Designing a nanobody against a ferric uptake regulation protein

How does a nanobody grip a surface where charged, polar and hydrophobic side chains lie side by side, spread over helices, strands and loops? That is the problem posed by this site on the ferric uptake regulation protein of Dyadobacter koreensis. Covering hydrophobic surface is generally favorable, but any polar group buried along with it needs a partner to replace the water it loses.

Target sequence: MILSDEIKNYCTSKNLRCTNNRLMLADYLQKLEGKAEADTLYMMFRKNGIKISPATIYQMLDWMVRQGFVTRIPGDNRRNVYCVQPGPMVS

Starting nanobody (VHH) sequence: EVQLVESGGGLVQPGGSLRLSCVGSGRSLSGYNLGWYRQAPGQEPEFLARINIPGVTRYADSVKGRFTISRDLAKSTVYLQMDYLKPEDTAVYYCNALDPQRAREAWGQGTQVTVSS

All structures and outcomes here come from computation, and none has been measured in an experiment. Residues are numbered sequentially along each chain, not by an antibody scheme. Mutations are always in the binder, and each design is made from and compared with the reference, the best design so far.

Q: The first design carries N52S/P54D in CDR2. How does it compare with the starting nanobody?

A: Predicted binding is much weaker, and neither mutation is kept. In the reference, binder P54 rests against target Y10 and Q67, while binder N52 only grazes target Q67, G68 and F69. The mutant has no reliably modelled binding position. A carboxylate may be a poor substitute for proline beside an aromatic ring, but the effects of the two mutations cannot be separated.

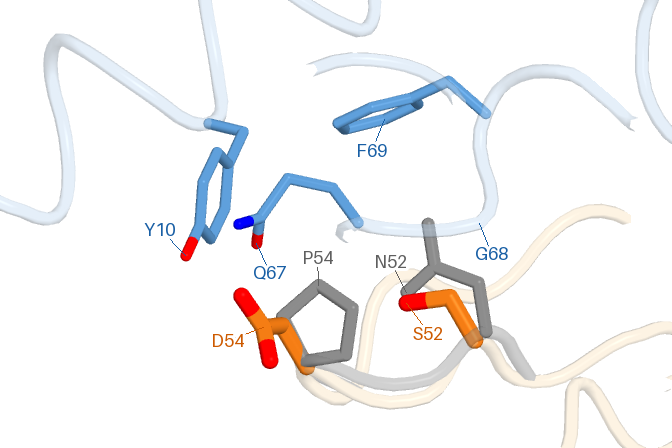
N52S/P54D laid onto the reference pose, with old side chains in gray, new ones in orange and target Y10, Q67, G68 and F69 in blue. Throughout, dashed lines are the polar contacts of just the one model drawn; the text follows the consensus of the predictions, so the two can differ.

Q: What does P54A do on its own?

A: The design ranks far lower, so proline stays. With alanine replacing the ring that meets target Y10 and Q67, no dependable complex emerges. Alanine adds no charge, which suggests that in this sequence the loop relies on proline's shape or stiffness.

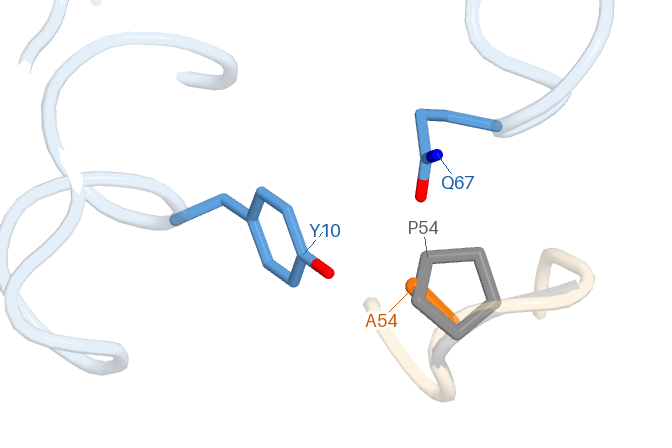
P54A laid onto the reference pose, beside target Y10 and Q67.

Q: How does P100D, in CDR3, fare?

A: Predicted affinity falls sharply, and the mutation is dropped. Binder P100 lies against target G68 and T71 and shares a backbone hydrogen bond with target R72. The mutant cannot be placed with confidence. Aspartate plausibly loosens the loop and brings charge to a spot where shedding water is costly.

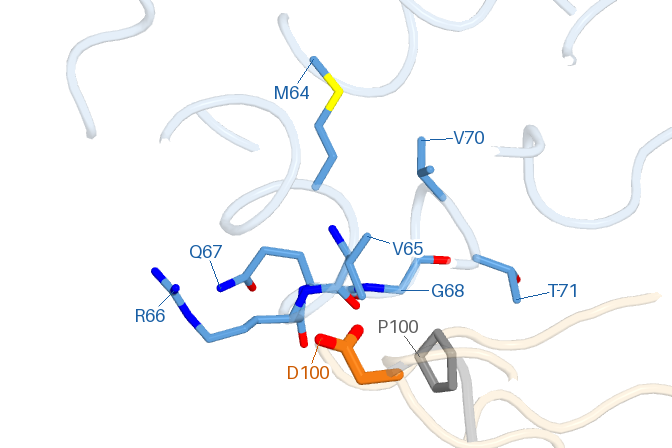
P100D overlaid on the reference pose, with target M64, V65, R66, Q67, G68, V70 and T71.

Q: What follows from changing both loops with N52L/A103G?

A: Predicted binding is much stronger, and this design becomes the reference. Where asparagine only brushed the surface, binder L52 packs against target F69, a natural partner for leucine. Binder G103 trades alanine's contact with target I73 for a backbone hydrogen bond with target R72, perhaps because glycine lets the chain approach the strand more closely. Neither mutation can be credited alone.

The surrounding interface also shifts. Binder Y37 meets target P88, binder R58 bonds to the backbone of target V84, and binder L98 moves from target Q85 to P86. Binder F47 leaves target P86, and binder R50 loses its salt bridge with target E6.

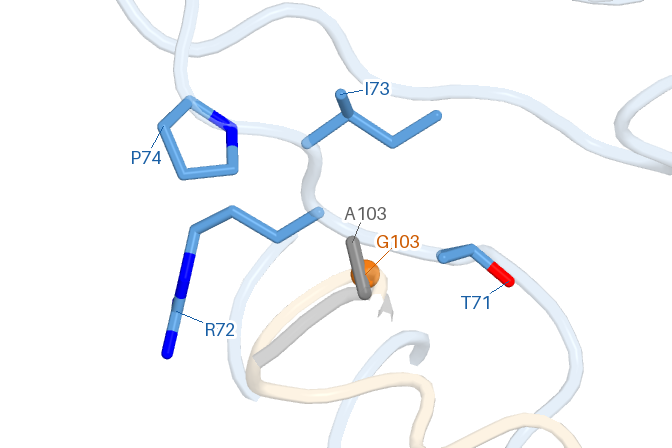
A103G with target T71, R72, I73 and P74.

Q: Where does I53A/R58Q rank?

A: It ranks far lower, leaving the reference unchanged. Binder R58 lies against target E6, forms a salt bridge with it and hydrogen-bonds to the backbone of target F69 and V84. Glutamine still touches and hydrogen-bonds to E6, but gives up the charge pairing and the backbone bonds. Binder residue 53 makes little contact before or after.

Elsewhere, binder N33, F47 and R50 gain contacts with target Q85, P88 and P86 respectively, while binder V56 and L98 lose theirs with target E6 and P86. Losing arginine is the likelier cause of the fall, though I53A may contribute.

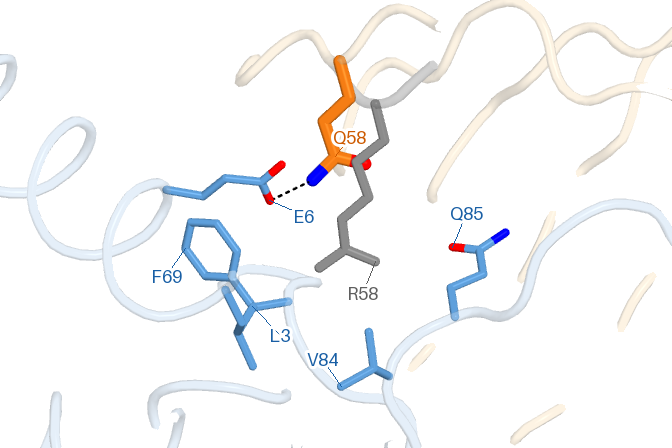
R58Q with target L3, E6, F69, V84 and Q85.

Q: What is the effect of D99N in CDR3?

A: Predicted affinity is about the same, and the mutation is not carried forward. Aspartate and asparagine both merely skim target T71, so the charge here seems to matter little to the interface.

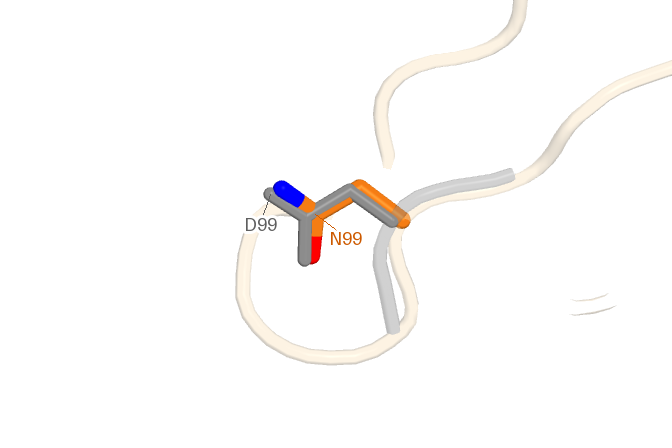
D99N, with no target residue close enough to be drawn.

Q: How does L52G/R102V compare with the reference?

A: Predicted binding is far weaker, and both mutations are discarded. No trustworthy pose is found. Glycine removes the side chain that covers target F69, whereas binder R102 has only glancing contact with target R72 and P74. This points toward the loss of leucine, without ruling out an effect of valine on CDR3.

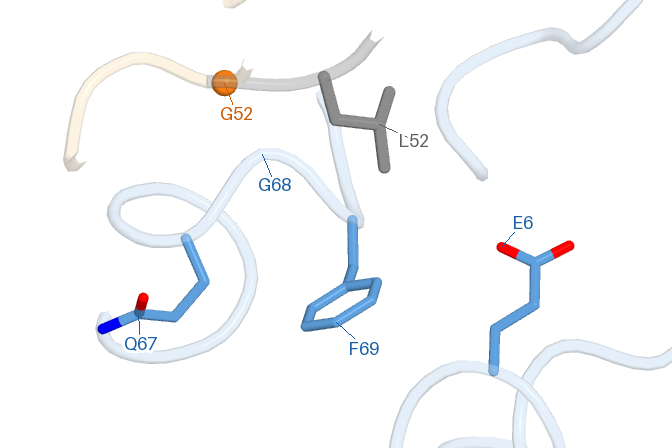
L52G with target E6, Q67, G68 and F69.

Q: What happens with E105Q, further along CDR3?

A: Predicted affinity rises, making this design the reference. Binder E105 hardly reaches target M89. Glutamine hydrogen-bonds to the backbone of target G87, and its own backbone bonds to target S91, although binder L98 loses contact with target T71. Unlike a charged carboxylate, an amide can donate a hydrogen bond to a backbone carbonyl, which may explain the gain.

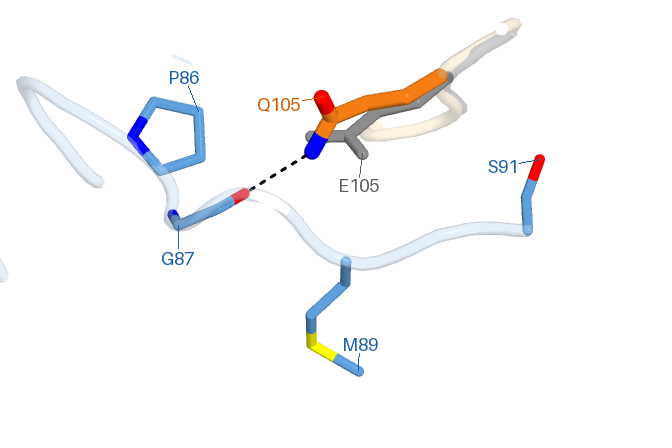
E105Q with target P86, G87, M89 and S91.

Q: What comes of replacing two prolines with P54G/P100Y?

A: The design ranks much lower, and both prolines stay. In the reference, binder P54 touches target Y10 and Q67, and binder P100 sits on target G68 while bonding to the backbone of target R72. The mutant's placement is too uncertain to give new contacts. Looser loops or tyrosine's bulk could each be responsible.

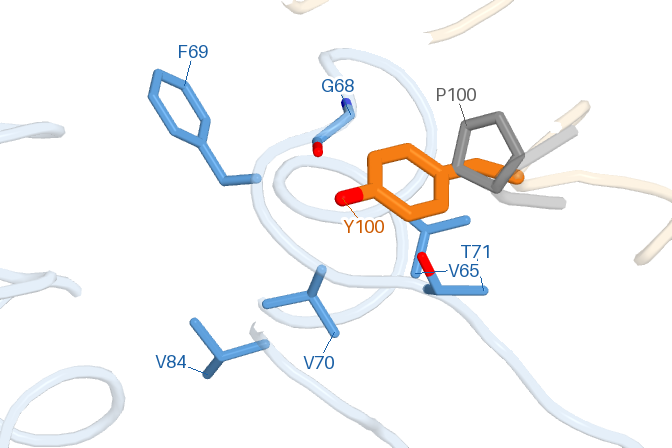
P100Y laid onto the reference pose, with target V65, G68, F69, V70, T71 and V84.

Q: In CDR1, what does N33K do?

A: Predicted affinity falls steeply, so asparagine is retained. Binder N33 nestles against target G68 and hydrogen-bonds to its backbone, which is accessible because glycine has no side chain. Lysine yields no reliable complex, and is probably too long for this close approach.

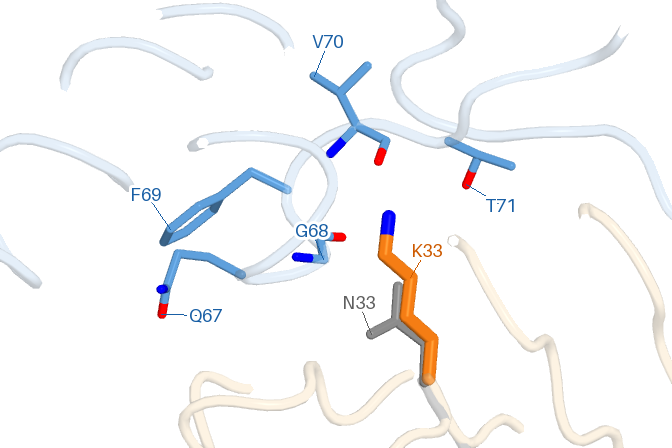
N33K overlaid on the reference pose, with target Q67, G68, F69, V70 and T71.

Q: And N33Y at the same position?

A: Predicted binding is again much weaker, and the reference stands. Tyrosine replaces the amide that bonds to target G68, and no convincing pose results. Since a charged and a neutral replacement both do poorly, size and hydrogen-bond geometry are a likelier explanation than charge alone.

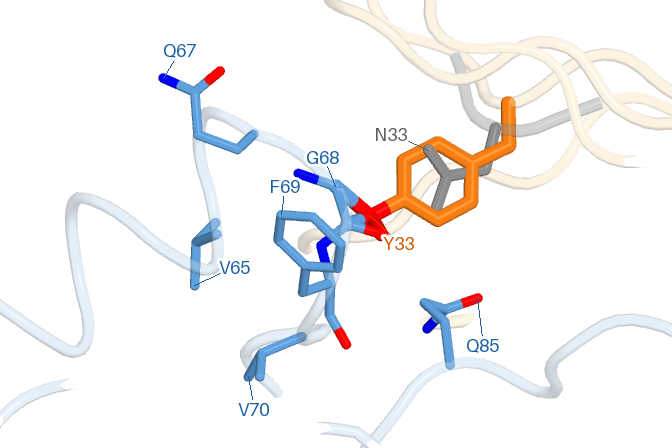
N33Y with target V65, Q67, G68, F69, V70 and Q85.

Q: How does the design respond to D99L?

A: Its rank is essentially unchanged, and aspartate stays. Like aspartate, leucine scarcely meets target T71, so it apparently finds little surface to bury. Nearby, contact with target Q67 passes from binder P54 to binder I53.

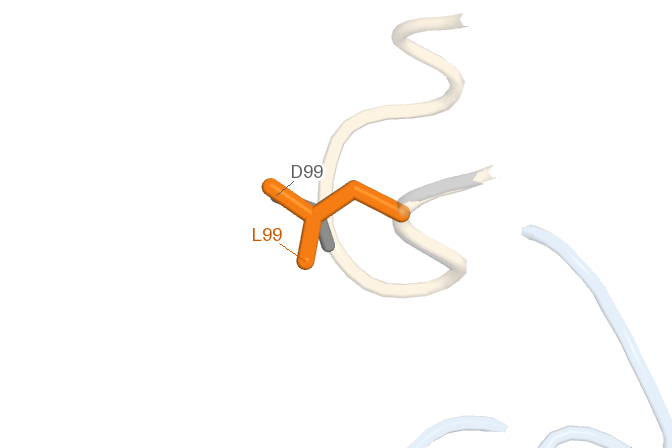
D99L, with no target residue near enough to be shown.

Q: What does P54A do in the present reference, which carries N52L/A103G/E105Q?

A: Predicted binding is stronger, and this design becomes the reference. Alanine preserves proline's packing against target Y10 and Q67 and adds a backbone-to-backbone hydrogen bond with Q67. Binder L52 also gains contact with target G68, and binder P100 with target T71.

Alanine has the backbone NH that proline lacks, which may allow the new bond. Yet the same mutation ranks far lower in the starting nanobody. One possible reading is that binder L52 now anchors CDR2, making proline's stiffness dispensable, but no design isolates that link.

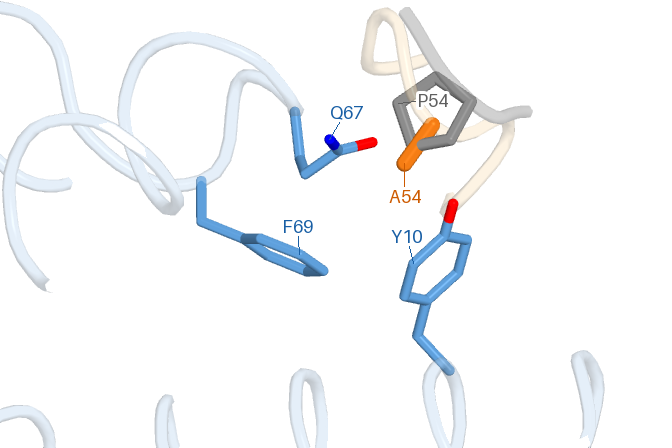
P54A with target Y10, Q67 and F69.

Q: What is the result of I53W, one position away?

A: Predicted affinity falls a long way, and isoleucine is kept. Binder I53 makes only faint contact with target R66, Q67 and G68, and the mutant has no dependable pose, so the contacts do not explain the loss. There may simply be no room for an indole ring.

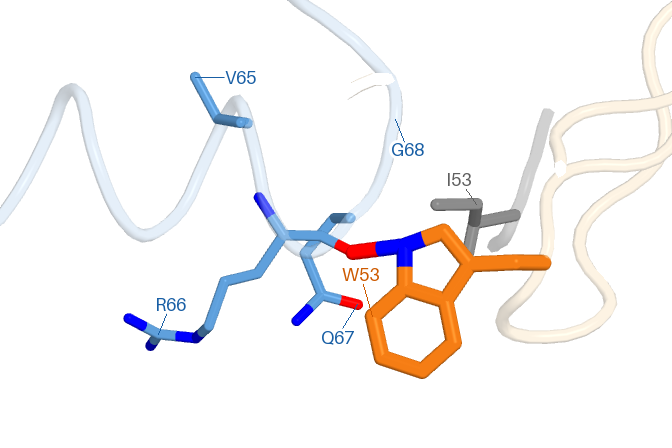
I53W with target V65, R66, Q67 and G68.

Q: Where does R58K rank?

A: It ranks lower, so arginine remains. Lysine keeps the salt bridge with target E6, but loses the packing against it, the hydrogen bond to target Q85 and the bonds to the backbone of target F69 and V84. Binder P45 and V56 also lose contact with target P88 and E6 respectively. Positive charge thus appears insufficient: arginine's flat guanidinium group can donate hydrogen bonds across a wider span than lysine's amine.

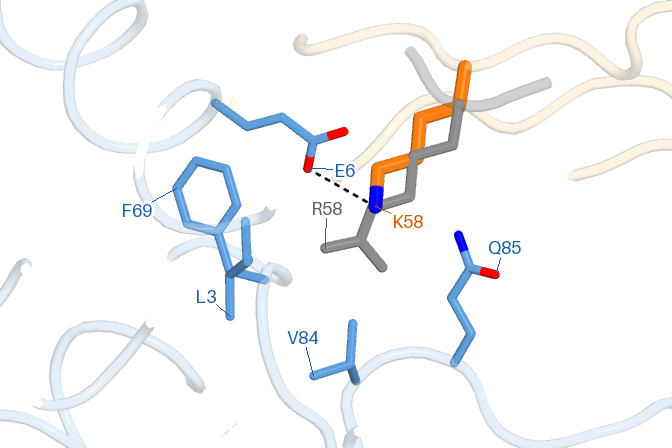
R58K with target L3, E6, F69, V84 and Q85.

Q: How does R102F, in CDR3, fare?

A: Predicted binding holds about level, and the mutation is not adopted. Either side chain only brushes target R72 and P74, and the loss of binder P100's contact with target T71 has little apparent cost. This tolerance supports, without proving, the idea that L52G drives the fall seen with L52G/R102V.

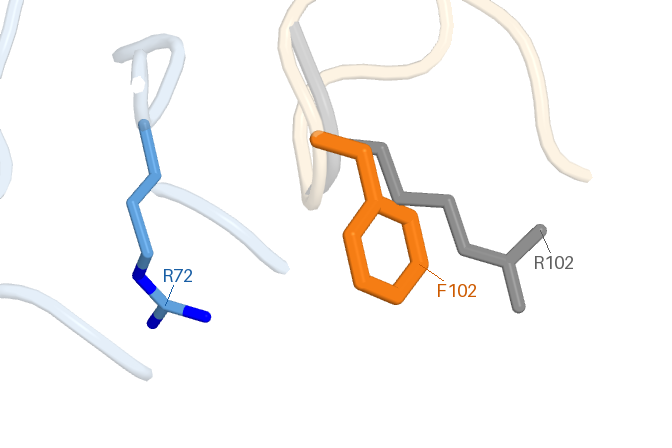
R102F with target R72.

The best design overall carries N52L/P54A/A103G/E105Q. It ranks far higher than the starting nanobody, and its interface is predicted with confidence.

Final sequence: EVQLVESGGGLVQPGGSLRLSCVGSGRSLSGYNLGWYRQAPGQEPEFLARILIAGVTRYADSVKGRFTISRDLAKSTVYLQMDYLKPEDTAVYYCNALDPQRGRQAWGQGTQVTVSS

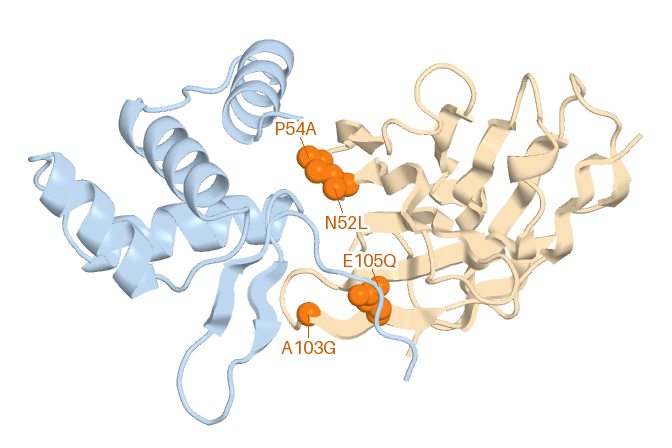
The whole final complex, with the target in pale blue, the binder in pale orange and the side chains that differ from the start as orange spheres.

The predictions favor a binder that fits closely over target Q67, G68 and F69 and supplies hydrogen-bond partners to the target's backbone. That means a short amide at binder position 33 for target G68, leucine at 52 for target F69, and arginine at 58 to link target E6 with the nearby backbone. Binder position 54 favors a small nonpolar residue against target Y10 and Q67, with alanine outranking proline only once the other retained mutations are present.

In CDR3, the favored design has proline at 100 and glycine at 103 pairing with the backbone of target R72, and glutamine at 105 reaching target G87. The gain from binder L52 and G103 is established only for the pair. Binder positions 99 and 102 tolerate the single mutations tried but gain nothing from them. The predictions argue against long or bulky residues at binder position 33, tryptophan at 53, replacing R58 or P100, and probably stripping the side chain from 52.